Target sequence: MGLVTNLEIRINSIQFVDDERVNVRFQGVDQEGQINLNGYVVATQMEYFQNAGMDPLKELVKQKIVERIEGTGVEEEGAAE

Starting antibody Fv: VH: QVQLQESGAELVRPGASVKLSCKASGYTFTKFATNWVKQRPGQGLEWIGNIVAGLDKANYNQKFKDKATLTVDKSSNTAYIQLSSPTSEDSAVYYCTRLGKQGFYWGQGTTLTVSA VL: DIQLTQSPALMSASPGEKVTMTCSASSSINDIYWYQQKPRSSPKPWIYLVSNSASGVPARFSGSGSGTSYSLTISSMEAEDAATYYCQQVYVGAFTFGGGTKLELK

Backbone model:
Amino acid sequence: MGLVTNLEIRINSIQFVDDERVNVRFQGVDQEGQINLNGYVVATQMEYFQNAGMDPLKELVKQKIVERIEGTGVEEEGAAE
Amino acid sequence: QVQLQESGAELVRPGASVKLSCKASGYTFTKFATNWVKQRPGQGLEWIGNIVAGLDKANYNQKFKDKATLTVDKSSNTAYIQLSSPTSEDSAVYYCTRLGKQGFYWGQGTTLTVSA
Amino acid sequence: DIQLTQSPALMSASPGEKVTMTCSASSSINDIYWYQQKPRSSPKPWIYLVSNSASGVPARFSGSGSGTSYSLTISSMEAEDAATYYCQQVYVGAFTFGGGTKLELK
Repeated sequence: MGLVTNLEIRINSIQFVDDERVNVRFQGVDQEGQINLNGYVVATQMEYFQNAGMDPLKELVKQKIVERIEGTGVEEEGAAE
Repeated sequence: QVQLQESGAELVRPGASVKLSCKASGYTFTKFATNWVKQRPGQGLEWIGNIVAGLDKANYNQKFKDKATLTVDKSSNTAYIQLSSPTSEDSAVYYCTRLGKQGFYWGQGTTLTVSA
Repeated sequence: DIQLTQSPALMSASPGEKVTMTCSASSSINDIYWYQQKPRSSPKPWIYLVSNSASGVPARFSGSGSGTSYSLTISSMEAEDAATYYCQQVYVGAFTFGGGTKLELK
């Protein structure tokens, strides 16, 4: 498994920021209860509708978290929060 | 500016297959889902499903899964809805839409009348 | 699947009255939209993401709510506000509309 396994994701809200960006706000806790994440990931509308359904959308969120952990760039996260 | 131009009104007999169209302009068609919404006379709005043009992937409301088939022609930026075995229950206005920041952009609607 | 229940289905208000209509959701994801529809016209975006007014919407309209309970309020009814109002929820890639509240001028 990759960097995040057994993370339980709860989707809290879906916000269409503009014509292209979708913020998916979540909470995540691992099975051991040692990691507790809270925030949002940014998807395109294409990614969002490609992953229609609760389970596919949770997997998209996990993927985006991993990409953030492993990515080299930093976005202005606080603009929406 | 986002525009959704729907095909003209249709009058069909029961059982005759019908295909309605929605031509998109003012945005990159392949990056967005095109939705279809049904409204019977004097009734509310029902979401039929959508199709993501860039993926050629459709998502359906279970109620319409056996009634509607959604397709796209990427070369003409056009979405289609085909209705199988139309009955009088399919007589309605059909809207195509695209979701934006403030909600759906709506086409003008296509009136379908299914008569004997 | 998500269900949205709008109440009341039909209501009347005189000019100047405060109007409140409700939308109850079967799932608590906070991304409710509202549309206004007049006869023979396409619906228009009215309120987005629970409480934000769409472009061109008069200041007398406001949206509120959280969890499974949401409201659309008109602080002072005007004749042009007579219309049918629909709530919509975006739920994990699908859309659901409420049954509508028809608002008539008394």

The target is a protein designated 55, and numbering runs sequentially along each chain, not by an antibody scheme. The site combines a target strand ending at F16, the adjoining V17–E20 loop, and a helical region spanning Q45–L57. Initially, heavy-chain R98 forms a salt bridge with target D19, both antibody chains surround target F49, and CDR-L3 lies against target Y48, G53, M54 and L57. All structures and binding changes are computational predictions, unconfirmed by measurement.

## Variant 1: light-chain I32M

With light-chain I32M, the binder is predicted to bind about as avidly as before. Neither isoleucine nor methionine at this CDR-L1 position makes a persistent target contact, which probably explains the tolerance. The starting design remains the best so far.

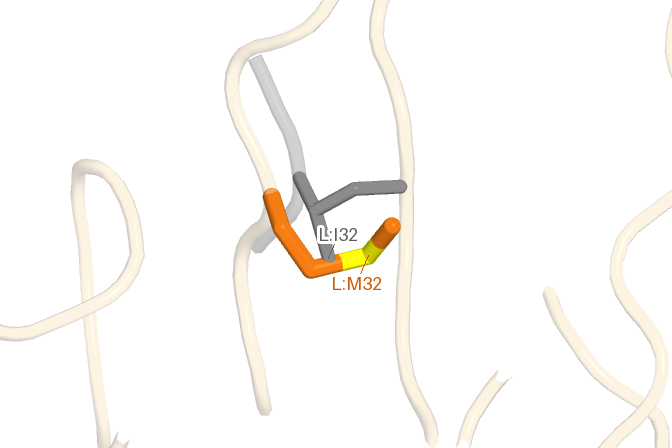
Light-chain I32M, with the old side chain gray and the new one orange; target residues, blue in the close-ups, are too distant to appear here. In every panel, a dashed line is a polar contact in that particular model; the text follows the consensus of the predictions, so the two can differ.

## Variant 2: light-chain A94F

Given light-chain A94F, the model expects improved binding. Alanine at this CDR-L3 position has no lasting contact, whereas phenylalanine reaches target A52, plausibly burying additional nonpolar surface. Heavy-chain K57 and K101 gain hydrogen bonds involving target Q50 and D19, respectively, and heavy-chain L99 meets target F49, although light-chain I29 leaves target S13. This becomes the best design so far.

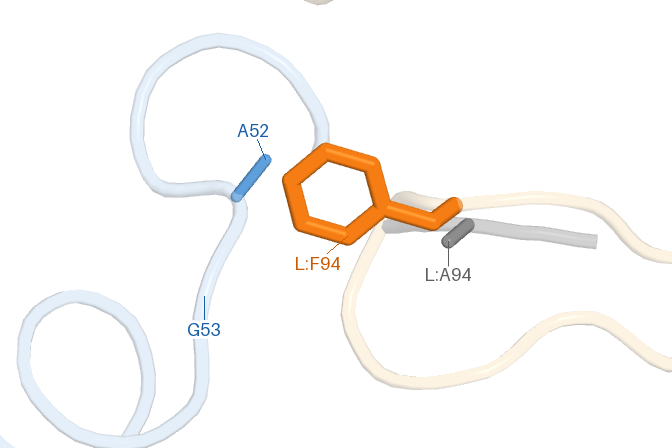
Light-chain A94F with target A52 and G53.

## Variant 3: light-chain Y33L

In the light-chain Y33L variant, predicted recognition of the target is intact. The CDR-L1 tyrosine only grazes target F16 and leucine makes no consistent contact, so the ring seems to contribute little. The mutation is not retained.

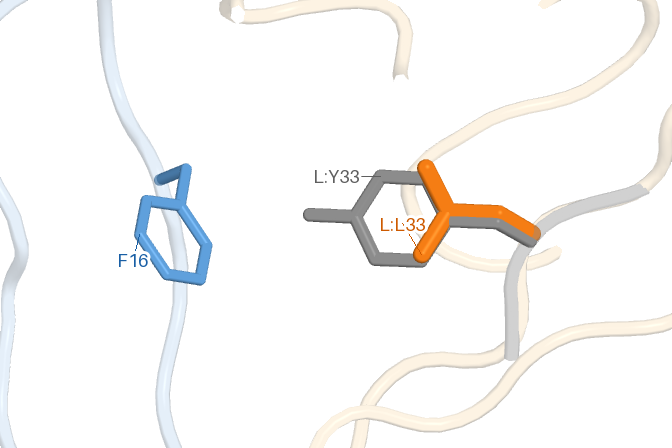
Light-chain Y33L with target F16.

## Variant 4: heavy-chain K101V, light-chain F95Y

For heavy-chain K101V with light-chain F95Y, the predicted verdict is a severely impaired binder. In CDR-H3, lysine lies along target V17 and D18 and hydrogen-bonds to D19 through its backbone; the shorter, β-branched valine keeps only D18. In CDR-L3, tyrosine still meets target F49 but may bring a poorly accommodated hydroxyl to that nonpolar contact. Either mutation could be responsible, and both are discarded.

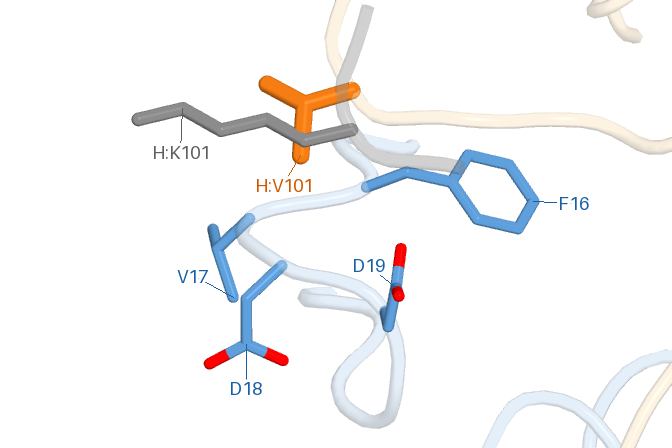
Heavy-chain K101V with target F16, V17, D18 and D19.

## Variant 5: heavy-chain K31Q, light-chain Y33I

Heavy-chain K31Q with light-chain Y33I leaves predicted affinity essentially unchanged. The CDR-H1 lysine forms a salt bridge with target E20, while neutral glutamine merely brushes target Q45 and M46. Light-chain I33, like leucine earlier, gives up the marginal contact with target F16. The salt bridge appears dispensable, though new contacts from heavy-chain R98 and Y105 to target D19 may compensate. Neither mutation is kept.

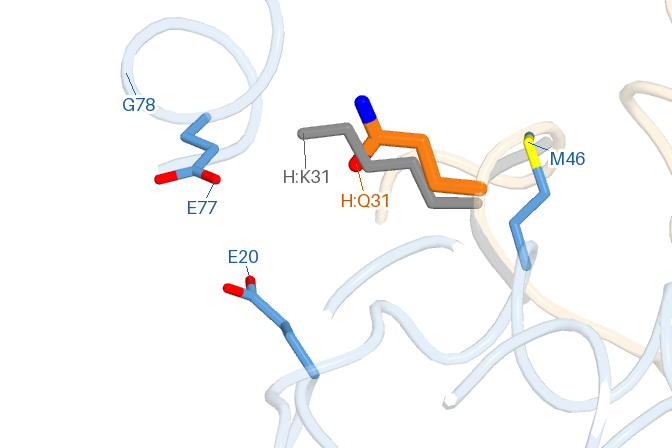
Heavy-chain K31Q with target E20, M46, E77 and G78.

## Variant 6: heavy-chain K101I, light-chain V92K

With heavy-chain K101I and light-chain V92K, the binder is predicted to bind less avidly. Heavy-chain I101 touches target F16, D18 and D19 but, like valine, loses V17 and the backbone hydrogen bond. In CDR-L3, V92 rests against target G53, M54 and L57, with backbone hydrogen bonds to Y48 and G53; lysine instead engages target A52 and P56. The pose shifts, and CDR-H2 loses contacts with target F49 and Q50. A charge may be unwelcome on the nonpolar patch, although this pair cannot establish that. Both mutations are dropped.

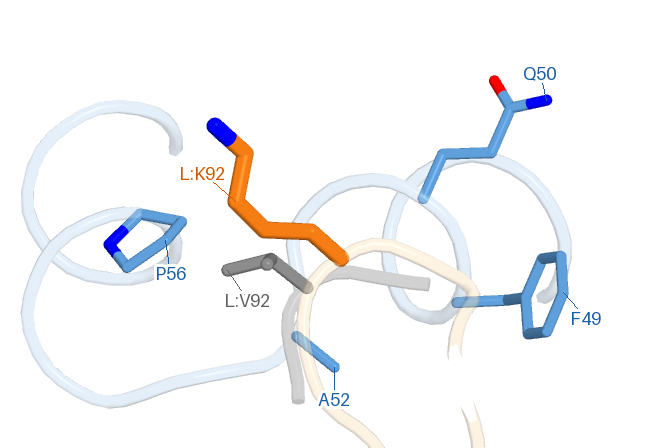
Light-chain V92K with target F49, Q50, A52 and P56, the old binder superposed on the new pose.

## Variant 7: heavy-chain L99Y, light-chain G93L

Given heavy-chain L99Y and light-chain G93L, the model expects diminished binding. Tyrosine in CDR-H3 preserves leucine's contact with target F16 and its backbone hydrogen bond to Q45, but loses F49. Leucine in CDR-L3 touches target A52 but forfeits glycine's backbone hydrogen bond to target Y48. Light-chain V90 and Y91 also lose contacts, suggesting that added bulk disturbs the loop's fit. The two effects cannot be separated, and neither mutation is retained.

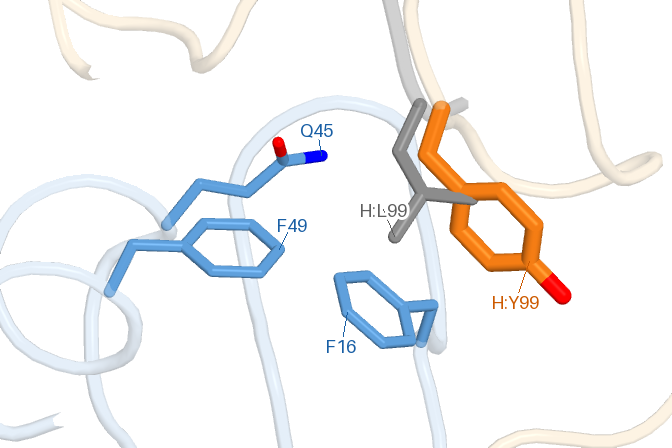
Heavy-chain L99Y with target F16, Q45 and F49.

## Variant 8: light-chain S28Q, V90I

In the light-chain S28Q/V90I variant, modelled recognition is much as before. Position 28 in CDR-L1 makes no sustained contact as either residue. Isoleucine in CDR-L3 meets target F16 and Y48 just as valine does, so these aromatic rings seem to accept either aliphatic partner. The best design so far is unchanged.

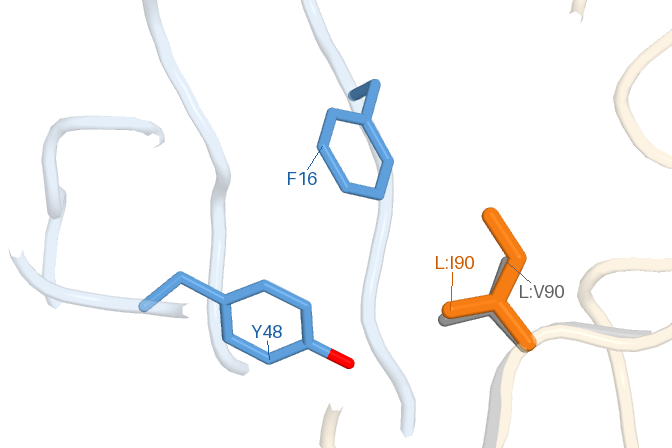
Light-chain V90I with target F16 and Y48.

## Variant 9: heavy-chain G54R

For heavy-chain G54R, the computed verdict is a greatly impaired binder. The CDR-H2 glycine scarcely reaches target M46. Arginine lies against it, but neighbouring heavy-chain V52 and L55 lose their own M46 contacts. The large, charged side chain may displace better nonpolar partners, or the loop may need glycine's flexibility. The mutation is discarded.

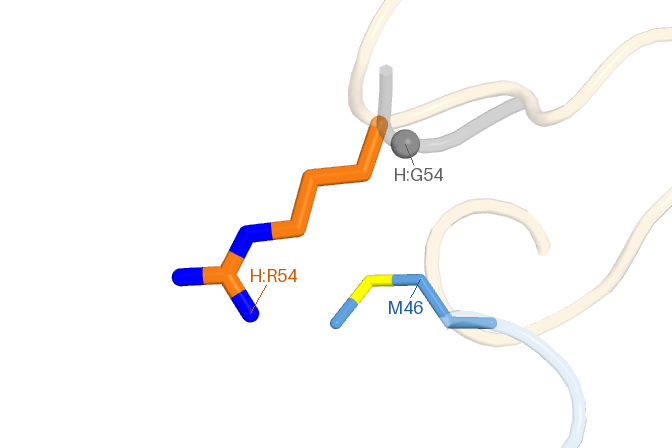
Heavy-chain G54R with target M46.

## Variant 10: heavy-chain T30F, K31H

Heavy-chain T30F with K31H has little effect on predicted affinity. Phenylalanine, like threonine, only skims target M46. Histidine gives up the salt bridge to target E20 for glancing contacts with Q45 and M46, again suggesting that this edge of CDR-H1 matters little. Neither mutation is kept.

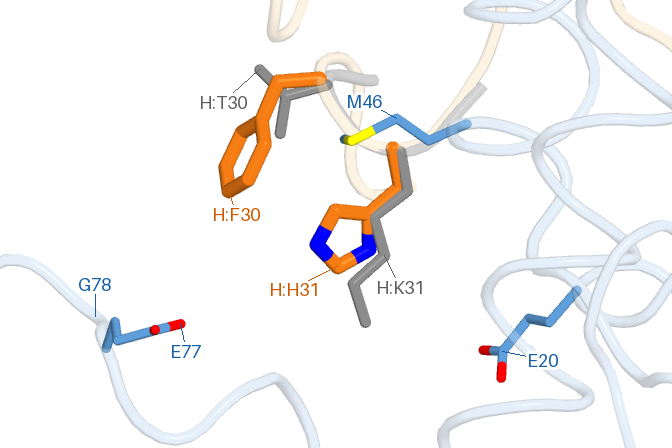
Heavy-chain T30F and K31H with target E20, M46, E77 and G78.

## Variant 11: heavy-chain L55S, light-chain V92Y

With heavy-chain L55S and light-chain V92Y, the binder is predicted to bind more avidly. In CDR-H2, serine trades leucine's packing against target M46 and Q50 for a hydrogen bond to Q50, a natural pairing of hydroxyl and amide. Light-chain Y92 loses the backbone hydrogen bond to target Y48 but keeps G53, M54 and L57 and extends to I11. Its ring plausibly covers this nonpolar patch more fully than valine. Neither mutation can be credited alone; both join A94F in the best design so far.

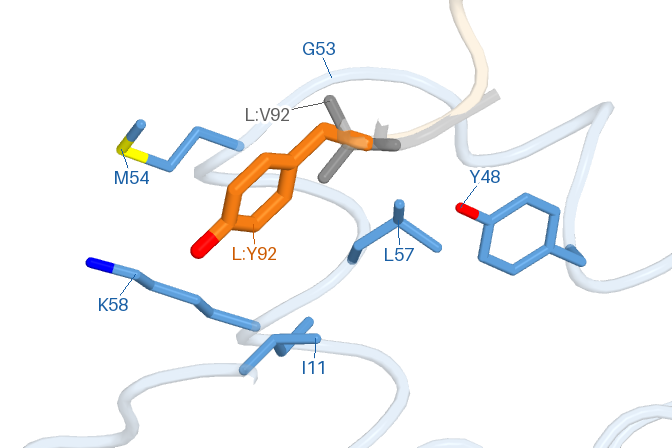
Light-chain V92Y with target I11, Y48, G53, M54, L57 and K58.

## Variant 12: heavy-chain N59E, light-chain G93Y

Given heavy-chain N59E and light-chain G93Y, the model expects sharply diminished binding. The CDR-H2 asparagine hydrogen-bonds to the backbone of target F49; glutamate, whose charged side chain cannot donate such a bond, touches target A52 instead. Light-chain Y93 meets target A52 and G53 but, like leucine earlier, loses the hydrogen bond to Y48. Adjacent light-chain Y92 also lets go of target G53. The added packing apparently cannot replace these interactions, and both mutations are dropped.

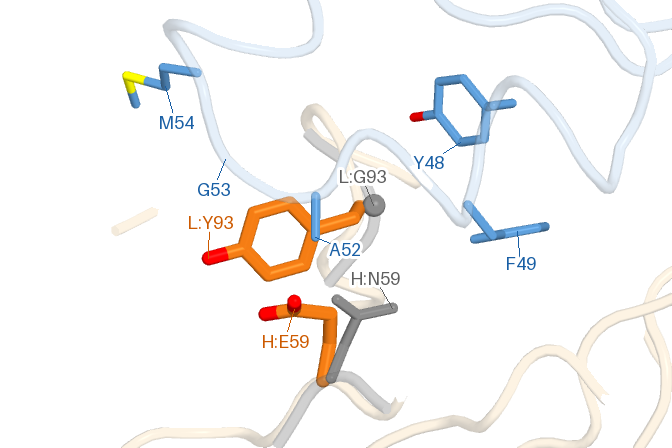
Light-chain G93Y and heavy-chain N59E with target Y48, F49, A52, G53 and M54.

## Variant 13: heavy-chain K57H

In the heavy-chain K57H variant, recognition is predicted to be preserved. Both residues rest against target Q50, suggesting that this CDR-H2 contact does not require lysine's charge. The mutation is not carried forward.

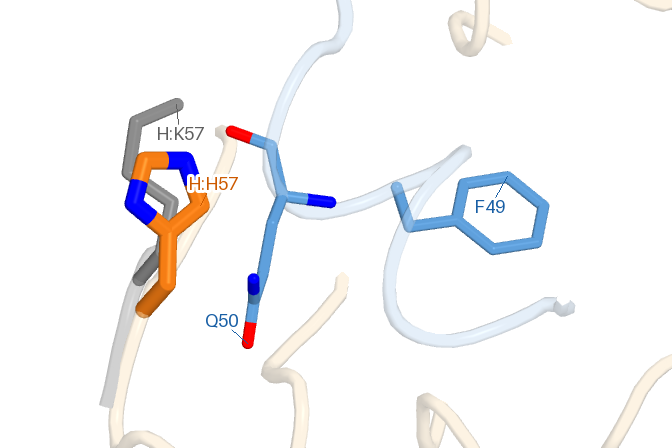
Heavy-chain K57H with target F49 and Q50.

## Variant 14: heavy-chain F32Y, K101Y

For heavy-chain F32Y with K101Y, the predicted verdict is an improved binder. In CDR-H1, Y32 keeps target Q45 but loses D19 and E20. Y101 preserves lysine's contacts with target V17 and D18 and its backbone hydrogen bond to D19, while adding F16. An aromatic ring may suit this stretch better than the β-branched residues tried earlier, though no variant isolates it. Light-chain I29 gains target I11, N12 and a backbone hydrogen bond with I14, as light-chain D31, L49 and Y91 lose contacts. Both mutations enter the best design so far.

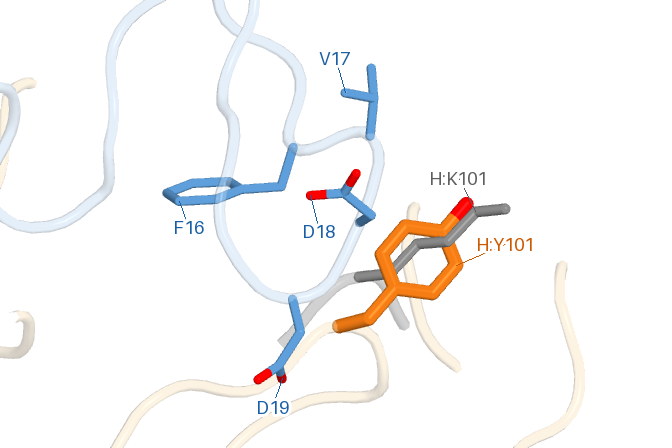
Heavy-chain K101Y with target F16, V17, D18 and D19.

## Variant 15: heavy-chain S55N, light-chain Y92R

Heavy-chain S55N with light-chain Y92R greatly lowers predicted affinity. Asparagine loses serine's hydrogen bond to target Q50 and finds no stable replacement. Light-chain Y92, by now spanning target I11, I14, G53, M54 and L57 and bonding to Y48, gives way to an arginine that engages A52 and P56. The pose shifts and CDR-H2 loses contacts with target F49 and Q50. The resemblance to V92K implicates positive charge at this position, although both variants carry a second mutation. Neither change is kept.

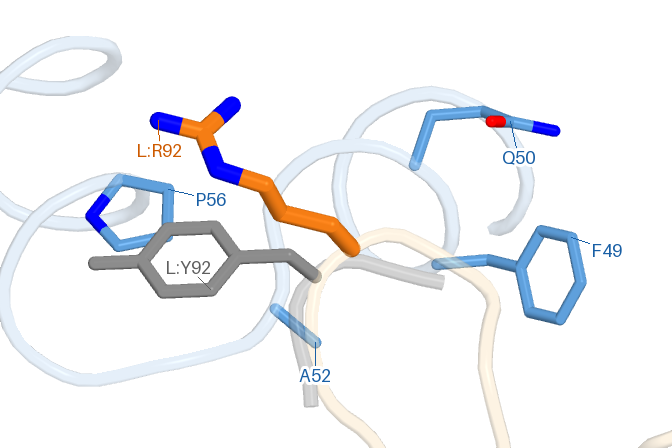
Light-chain Y92R with target F49, Q50, A52 and P56, the old binder superposed on the new pose.

## Final design and target preferences

The best design overall is variant 14, carrying heavy-chain F32Y, L55S and K101Y and light-chain V92Y and A94F. It is predicted to bind far better than the starting design, and its interface is modelled with confidence.

Final sequence: VH: QVQLQESGAELVRPGASVKLSCKASGYTFTKYATNWVKQRPGQGLEWIGNIVAGSDKANYNQKFKDKATLTVDKSSNTAYIQLSSPTSEDSAVYYCTRLGYQGFYWGQGTTLTVSA VL: DIQLTQSPALMSASPGEKVTMTCSASSSINDIYWYQQKPRSSPKPWIYLVSNSASGVPARFSGSGSGTSYSLTISSMEAEDAATYYCQQVYYGFFTFGGGTKLELK

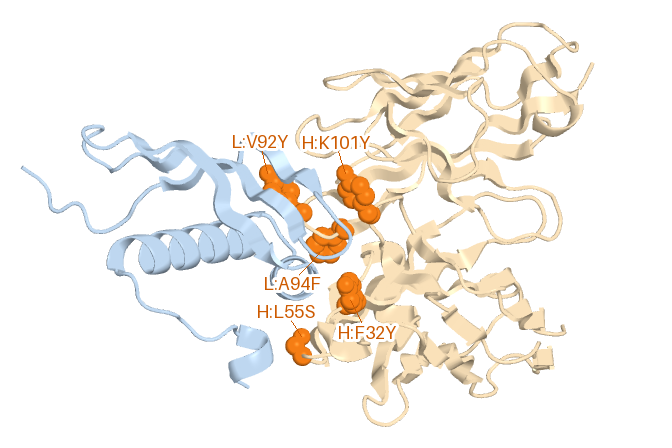
The final complex, with the target pale blue, the binder pale orange and side chains that differ from the start as orange spheres.

The predictions favor aromatic side chains at light-chain 94, against target A52; at light-chain 92, over target I11, I14, M54 and L57; and at heavy-chain 101, along target F16–D18. Only the first is supported by a single mutation. Target F49 stays enclosed by nonpolar heavy-chain A33, V52 and L99 and light-chain F95. Polar anchors come from heavy-chain R98, S55 and N59, which engage target D19, Q50 and the F49 backbone, respectively. Light-chain 28, 32, 33 and 90 and heavy-chain 30, 31 and 57 tolerate the substitutions tried.

The predictions argue against arginine in place of heavy-chain G54 and, on evidence from paired mutations, against bulk at light-chain G93, positive charge at light-chain 92, β-branched residues at heavy-chain 101 and glutamate at heavy-chain 59. Overall, they favor added nonpolar coverage that preserves the hydrogen-bond network around target D19, Y48, F49 and G53.